# Fitting a nanobody to a DUF1488 family protein

The target, a DUF1488 family protein from Sphingomonas gei, offers a site where acidic side chains and an arginine lie among hydrophobic patches. A binder must cover those patches without burying charges that have no partner.

Target sequence: MTADQLEIDTRSVFDNIDARQVEFEAEVDGDDYQFAVQYSVLEALTGEAPDGDAEIKFNQMIDAVKDASLAALSRDSDREIIVVSENDLDQ

Starting nanobody (VHH): QVQLVESGGGLVQPGRSLRLSCAASGYTGIFGAMAWYRQAPGKQRELVASINRQGRTHYADSVKGRFTISRDNGKNTVYLQMNSLKPEDTAVYYCNVVLEDYWGQGTQVTVSS

The two are predicted to dock like this:
């Protein structure tokens, strides 16, 4: 129940173009975590690769991004940065 | 508390230019990604251009090469330079702070011969 409450710090959202990922900080169950959502996740969700609009796509698909981020956290919560990949979408 | 105010719209002839401004108040930091959207009567609101905090831009295909988005972080202001205006650009233009869901009231742009 509480693991599906991911609260993004919207001011932390950063489009890391060189790494091809959107980075953000979020709170889950009172703990702070660092996430990196790969561009491939945003492309899978929207049908188009980010090209200067990664934050638009991130926001457009925010509910799916949150779900995938929680899935990634559940798999490997011990990392400094939780990388969200296509494998974390739906199952 | 955060307010976005668009300005610079008007009635112009095809081929002319307009410069839109969006001034933000009530916020003490630098906004993340900001965008211009437009909505013509009877149509869905569509993205025109966006610019992130680092200055990376994106444009809708219909305006690429004609419109330029820019920002002045020191003034919390985003601009849209619209060149070579066409009747199809007629719409209400809105500025938006993408992740914060802040919107302005809109400014009308009408391109008519």
């Amino acid at each position: 129940m509480t693991a599906d409450q991911l609260e993004i710090d919207t001011r932390s959202v950063f489009d890391n173009i060189d790494a091809r990922q959107v980075e953000f900080e979020a709170e889950v169950d009172g703990d702070d975590y660092q996430f990196a959502v790969q561009y491939s996740v945003l492309e899978a969700l929207t049908g188009e690769a980010p090209d200067g609009d990664a934050e638009i796509k991130f926001n457009q698909m925010i509910d799916a991004v949150k779900d995938a981020s929680l899935a990634a956290l559940s798999r490997d919560s011990d990392r400094e940065i939780i990388v969200v990949s296509e494998n974390d979408l739906d199952q | 508390q955060v307010q976005l105010v668009e300005s610079g719209g008007g009635l112009v002839q095809p081929g002319r230019s307009l410069r839109l401004s969006c001034a933000a108040s009530g916020y003490t930091g630098i906004f993340g990604a900001m965008a211009w959207y437009r909505q013509a009567p009877g149509k869905q609101r569509e993205l025109v251009a966006s610019i992130n905090r680092q200055g990376r831009t994106h444009y809708a295909d219909s305006v690429k090469g004609r419109f330029t988005i820019s920002r002045d972080n020191g003034k919390n202001t985003v601009y849209l330079q619209m060149n070579s205006l066409k009747p199809e650009d007629t719409a209400v233009y809105y500025c938006n702070v993408v992740l914060e869901d802040y919107w302005g009231q809109g400014t009308q742009v009408t391109v008519s011969s």

Every structure and outcome here is computed by a predictive model, not measured. Residues are numbered sequentially along each chain, not by an antibody scheme.

At the start, the binder's CDR1 reaches target R11 and E55, and its CDR2 lies along target F14, I17, the D51–D53 loop and I56. CDR3 meets the helical residues around target T10 and N59. Each step makes replacements in the binder and is compared with the baseline, the best design so far.

## Step 1: A33M and N52F

For binding to the target, A33M with N52F is predicted to be very harmful. In the baseline, binder A33 in CDR1 rests against target E55, and N52 in CDR2 grazes target D15 and E55. The variant has no reliable pose. Larger hydrophobic groups may crowd these acids, but neither replacement can be singled out.

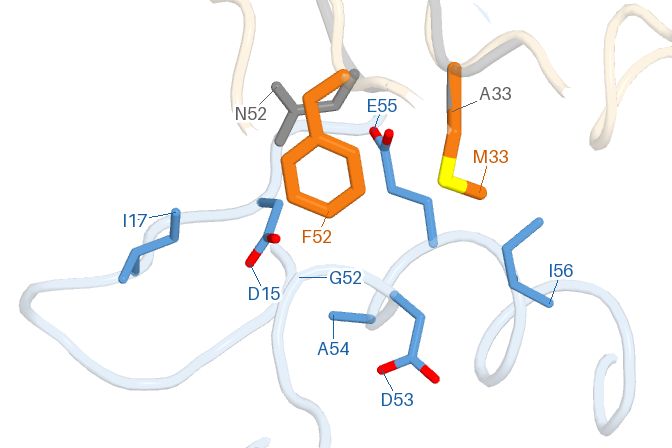
A33M and N52F laid onto the earlier pose near target D15, E55 and I56, with old side chains gray, new ones orange and target residues blue. These views use one predicted model apiece and draw its polar contacts as dashes; only those that persist from model to model count as bonds in the text.

## Step 2: E100R

By the model's reckoning, the E100R variant is a much weaker binder than the baseline. Binder E100 in CDR3 hydrogen-bonds to target T10 and forms a salt bridge with target R11. With arginine, the model cannot place the binder confidently, plausibly because a positive charge now faces another.

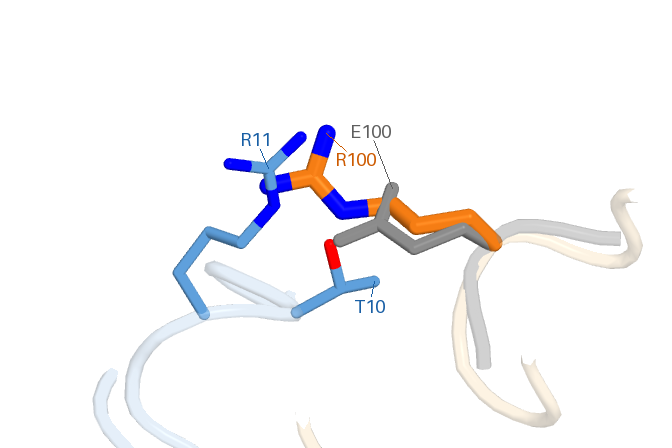
E100R laid onto the earlier pose beside target T10 and R11.

## Step 3: R56Y

R56Y is predicted to bind more tightly and becomes the baseline. Binder R56 in CDR2 lies against target I17 and G52 and pairs with target D51. Tyrosine keeps only the I17 contact, but hydrogen bonds appear elsewhere: from the binder's A33 backbone to target E55, and from binder N52 and Q54 to target D15. The better fit of these neighbours may outweigh the lost salt bridge.

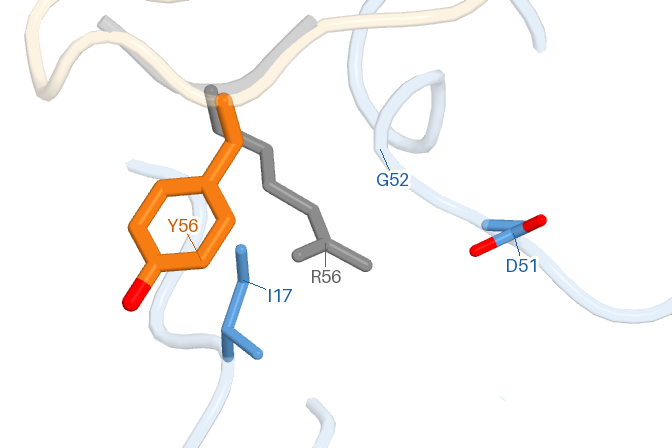
R56Y with target I17, D51 and G52.

## Step 4: Y27W and T57V

Together, Y27W and T57V do great harm to predicted binding. Binder Y27 in CDR1 leans on target R11 and hydrogen-bonds to it, while T57 in CDR2 skims target D51 and G52. The variant docks differently, with W27 making no consistent contact and V57 brushing target D90 and Q91. Both replacements remove a hydroxyl, and either could be responsible.

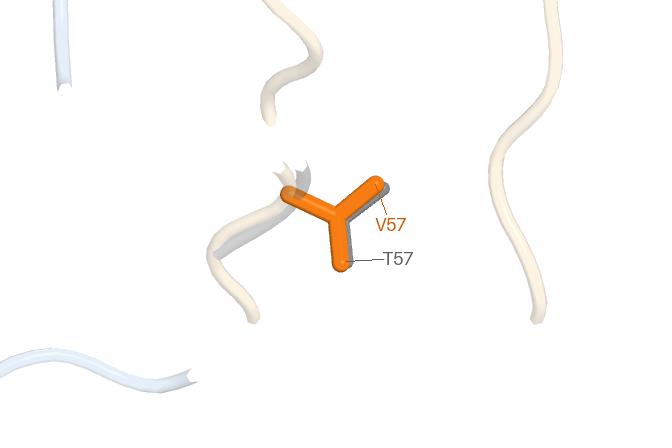
T57V with the old binder laid onto the new pose and no target residue close enough to draw.

## Step 5: T57I and L99F

The model rates the T57I, L99F variant a far weaker binder than the baseline. Binder T57 is peripheral, whereas L99 in CDR3 nestles among target T10, V13, F58 and N59. No dependable pose emerges. A rigid ring may fit that hollow poorly, though T57I could also contribute.

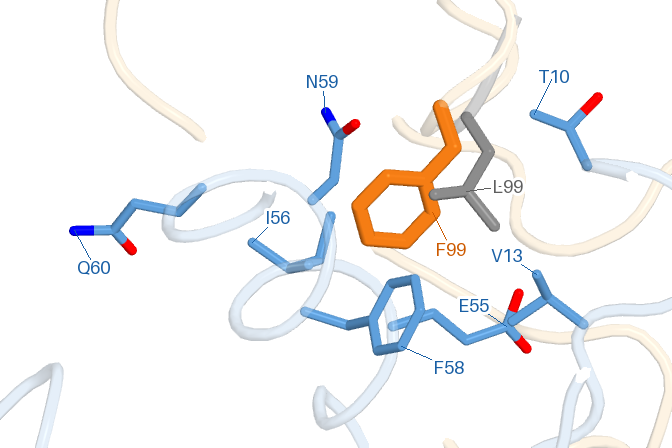
L99F laid onto the earlier pose among target T10, V13, F58 and N59.

## Step 6: A33G and A35V

With A33G and A35V, modelled binding is much looser. Binder G33 keeps its backbone hydrogen bond to target E55 but loses alanine's packing there. V35 in CDR1, like the alanine before it, only grazes target I56. Binder V98 gains contact with target E55 and loses its backbone hydrogen bond to target N59, suggesting an unfavorable shift of CDR3.

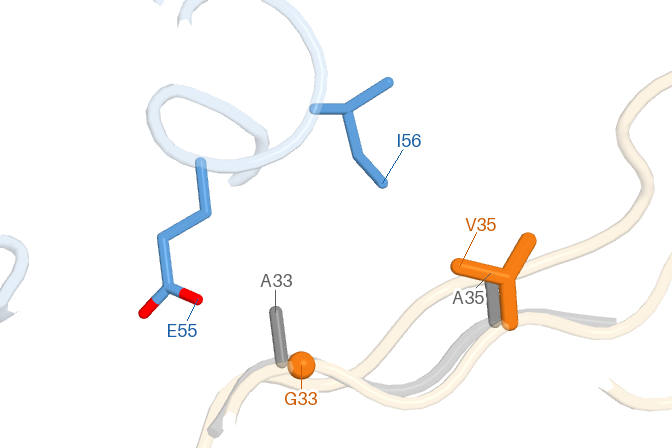
A33G and A35V with target E55 and I56.

## Step 7: A35K and H58K

A35K with H58K is predicted to be very damaging. Binder A35 lies just within reach of target I56, while H58 in CDR2 touches target D53 and hydrogen-bonds to the backbone of target D51. Lysines might seem suited to an acidic site, yet no trustworthy pose results. One possible cost is a buried charge near target I56.

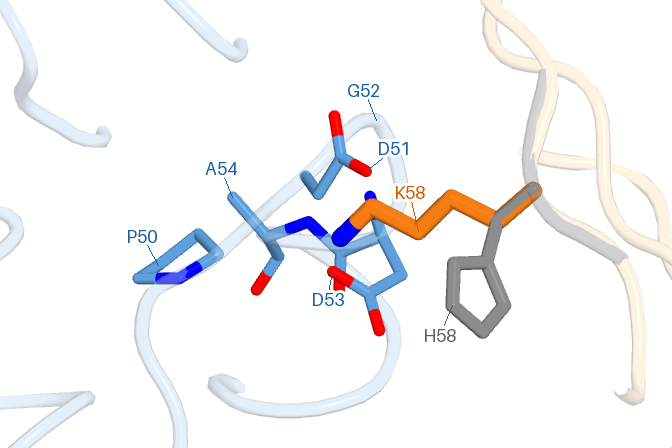
H58K laid onto the earlier pose beside target D51, G52 and D53.

## Step 8: Y56F and T57S

By the model's estimate, the Y56F, T57S variant binds far more weakly than the baseline. The pose changes: the ring at binder position 56 leaves target I17 for target A44 and L89, and S57 has no lasting contact. These contacts do not explain why such conservative replacements move the binder.

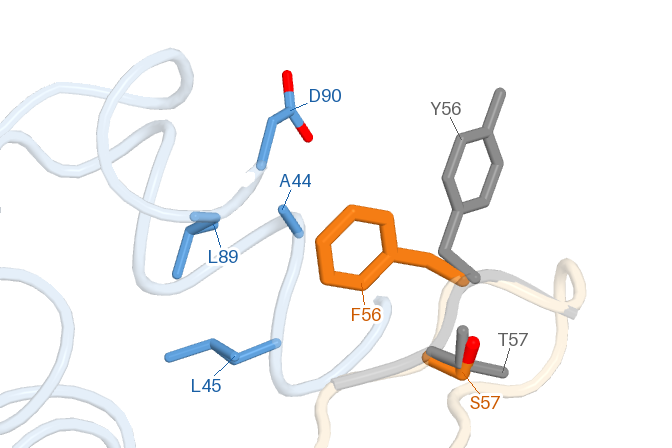
Y56F and T57S with the old binder laid onto the new pose, near target A44 and L89.

## Step 9: L99Y

L99Y is expected to loosen binding. Tyrosine keeps leucine's contacts with target T10, V13, F58 and N59 and adds a hydrogen bond to target E55. However, the binder's A33 backbone loses its own bond to that glutamate. The larger side chain seems to trade one interaction for another while disturbing the fit.

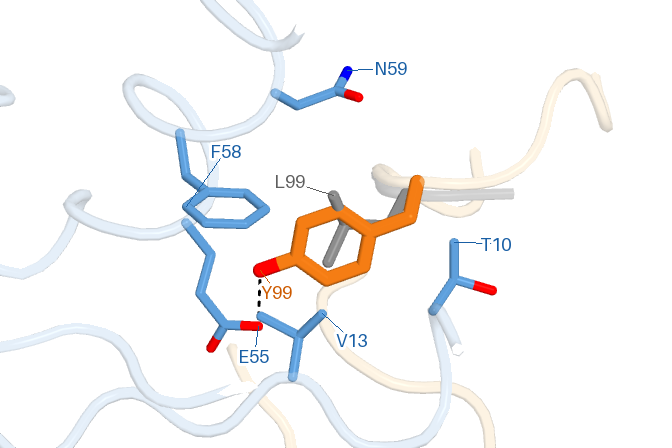
L99Y with target T10, V13, E55, F58 and N59.

## Step 10: Y27H and V98E

For predicted binding, Y27H with V98E is a large setback. Binder Y27 normally engages target R11, and V98 in CDR3 sits against target I56 and N59. The variant cannot be docked with confidence. Histidine may fall short of the arginine, or glutamate may be poorly tolerated on a hydrophobic patch near target E55.

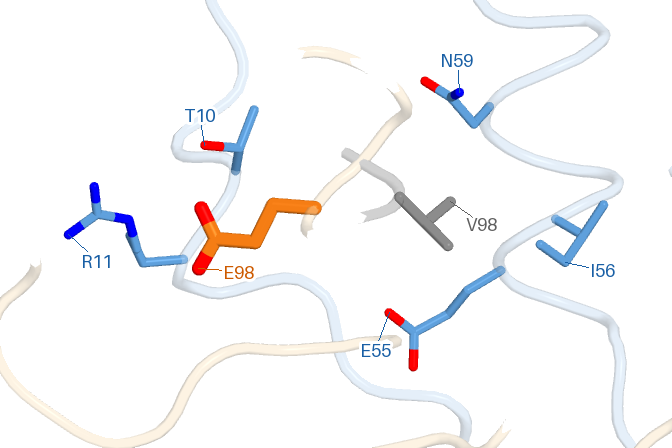
V98E laid onto the earlier pose near target E55, I56 and N59.

## Step 11: A33G and R53K

The model judges the A33G, R53K variant a weaker binder than the baseline. Binder G33 again gives up packing against target E55. In CDR2, binder R53 hydrogen-bonds to the backbone of target R11, which lysine only brushes. Keeping the charge thus does not preserve the bond, though either replacement could explain the decline.

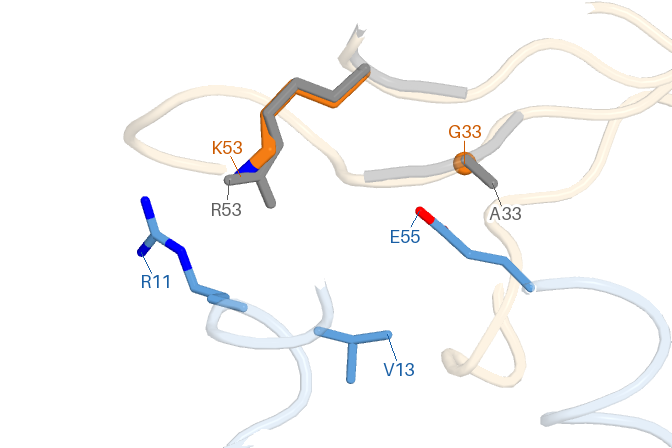
A33G and R53K with target R11, V13 and E55.

## Step 12: E100L

Modelled binding is far looser with E100L. Leucine can reproduce neither glutamate's hydrogen bond to target T10 nor its salt bridge with target R11, and the pose becomes uncertain. Alongside E100R, this suggests that the position needs a polar partner for the target, and that avoiding a positive charge is not enough.

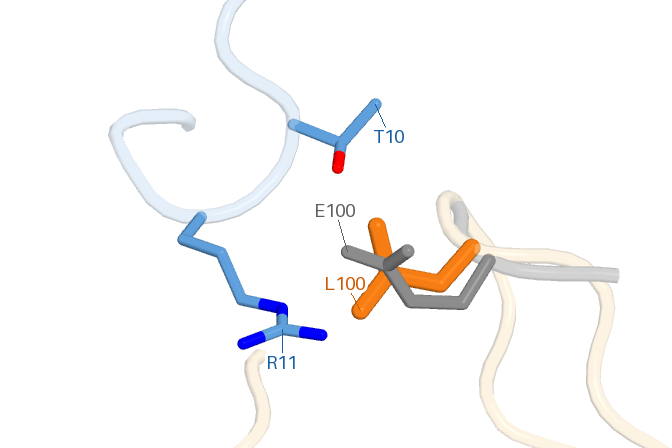
E100L laid onto the earlier pose beside target T10 and R11.

## Step 13: G32D and Y56I

G32D with Y56I benefits predicted binding, and both are carried forward. Where tyrosine meets only target I17, binder I56 also reaches target D15 and G52. Binder D32 in CDR1 puts a like charge near target E55, which glycine only grazed.

Nearby, binder N52 switches its hydrogen bond from target D15 to E55, and binder Q54 and H58 gain packing on target D15 and G52, respectively. Binder A33 loses its backbone bond, and Y27 its packing. A snugger CDR2 may explain the gain, but neither replacement is tested alone.

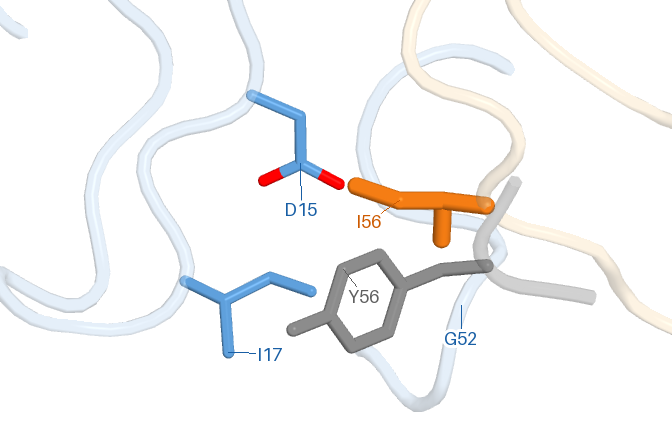
Y56I with target D15, I17 and G52.

## Step 14: A33V and H58Y

By the model's reckoning, the A33V, H58Y variant is a stronger binder, so it becomes the baseline. Binder V33 still rests on target E55. Binder Y58 covers target G52 and D53 as histidine did, without the hydrogen bond to the target's D51 backbone. Slightly larger side chains may fill the space better, although the contacts alone do not explain the gain.

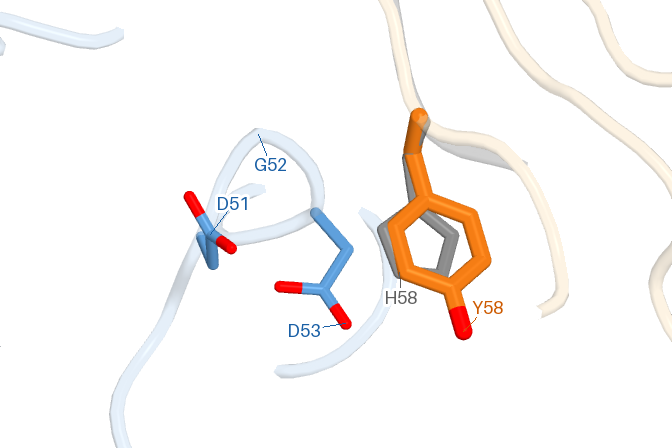
H58Y with target D51, G52 and D53.

## Step 15: Y27F and S50F

Y27F with S50F is predicted to weaken binding sharply, and no convincing pose remains. F27 lacks the hydroxyl that presumably lets binder Y27 bond to target R11. In CDR2, the small binder S50 already touches target I56, so a ring may not fit. Either effect could dominate.

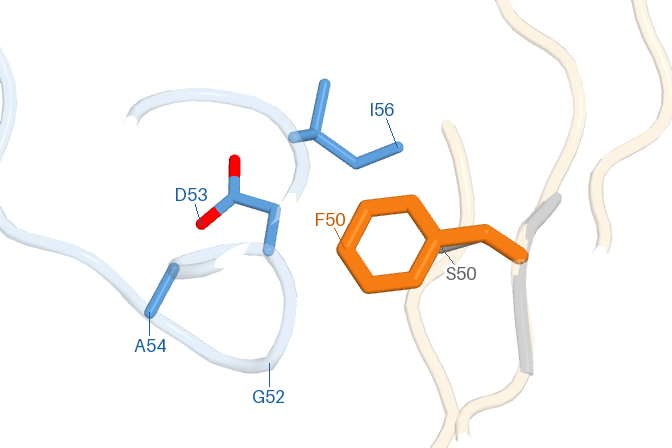
S50F laid onto the earlier pose near target G52, D53, A54 and I56.

## Step 16: Y58L and V98S

For binding to the target, Y58L with V98S is computed to be very harmful. The pair removes the binder's flat ring from target G52 and D53 and puts a small polar group where valine meets target I56 and N59. The model finds no secure placement, perhaps because packing suffers in both places.

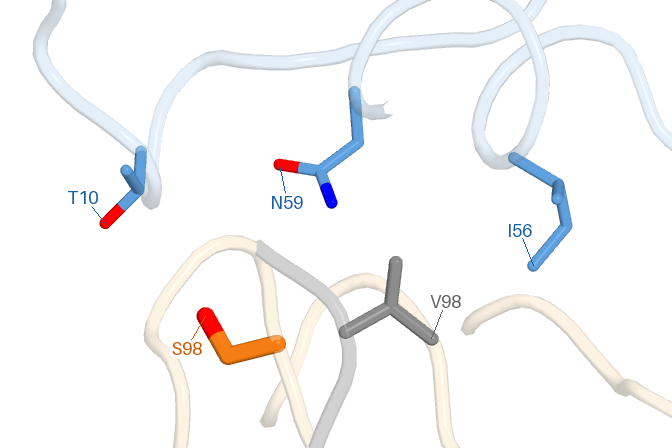
V98S laid onto the earlier pose near target T10, I56 and N59.

## Step 17: R53F and E100R

The model rates the R53F, E100R variant far weaker than the baseline, with no credible pose. Phenylalanine cannot make binder R53's hydrogen bond to the target's R11 backbone, and the glutamate bonded to target T10 is gone. E100R alone had a similar effect earlier, so little can be concluded about R53F.

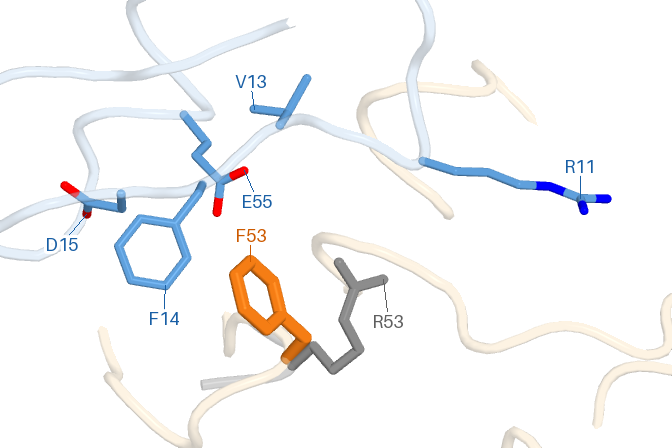
R53F laid onto the earlier pose near target R11, V13, F14 and D15.

## Step 18: I56F

Binder replacement I56F is expected to bind much more loosely. The ring keeps contact with target D15 and I17 but loses target G52. Elsewhere, binder V33 gains contact with target I56, and binder E100 loses its hydrogen bond to target T10. In this baseline, a ring may tilt the whole binder unfavorably.

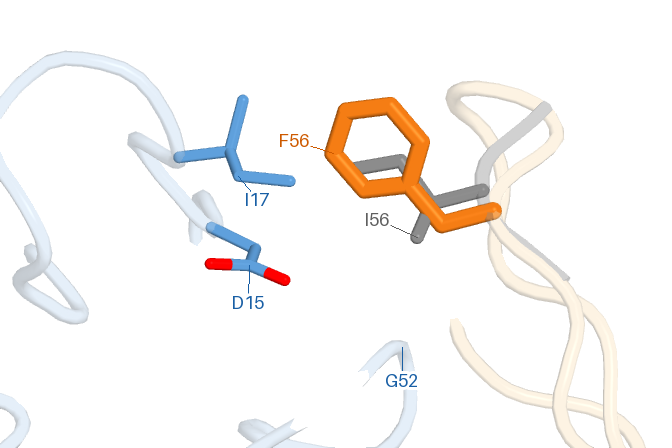
Binder I56F with target D15, I17 and G52.

## Step 19: I56K

Binder replacement I56K does great harm to predicted binding. Lysine touches target I17 and G52, but both it and binder Q54 lose packing against target D15. Nor does it restore the original arginine's salt bridge with target D51. A long, charged side chain appears to fit here less well than a compact hydrophobic one.

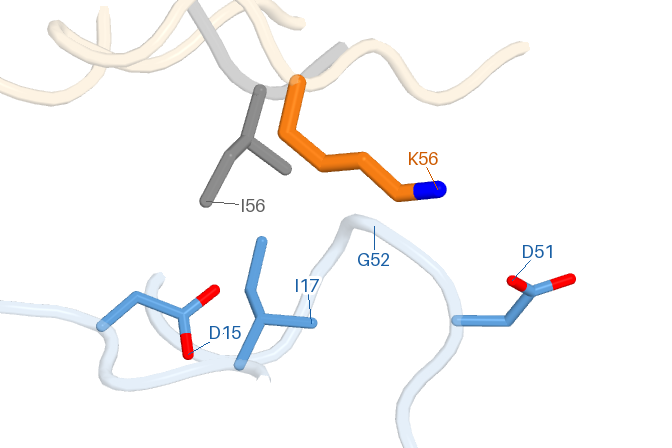
Binder I56K with target D15, I17, D51 and G52.

## What this target wants from a binder

The best design comes from step 14. It carries G32D, A33V, R56I and H58Y, has a confidently modelled interface, and is predicted to bind far better than the start.

Final sequence: QVQLVESGGGLVQPGRSLRLSCAASGYTGIFDVMAWYRQAPGKQRELVASINRQGITYYADSVKGRFTISRDNGKNTVYLQMNSLKPEDTAVYYCNVVLEDYWGQGTQVTVSS

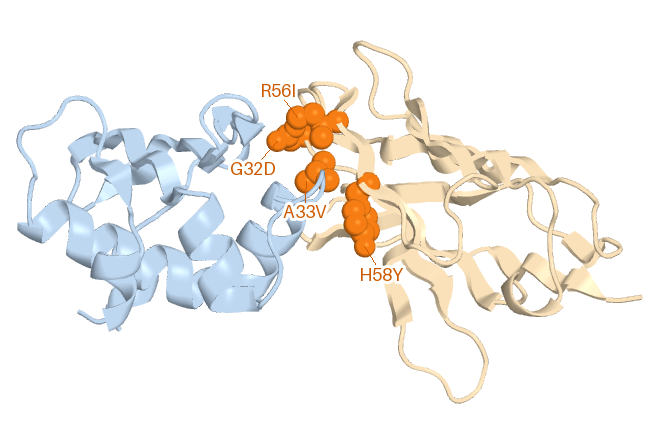
The final complex, with the target pale blue, the binder pale orange and the side chains that differ from the start as orange spheres.

The predictions favor keeping polar partners around target T10 and R11. Binder E100 has the clearest support, while the evidence for Y27 and R53 comes only from paired replacements. Binder N52 and Q54 add hydrogen bonds to target E55 and the target's D15 backbone.

For packing, the predictions favor moderately sized aliphatic side chains: binder V33 on target E55, binder I56 on target I17, binder V98 on target I56, and binder L99 among target T10, V13 and N59. Binder L47 and the small S50 also meet target I56, and binder Y58 lays a ring across target G52 and D53. Binder D32 is tolerated beside target E55, but its own benefit is unproven.

The predictions argue against arginine or leucine at binder position 100, rings at 99, and lysine or phenylalanine at 56. Although the site is acidic, they give no support for simply adding positive charge, and point instead to close fit with well-placed hydrogen bonds.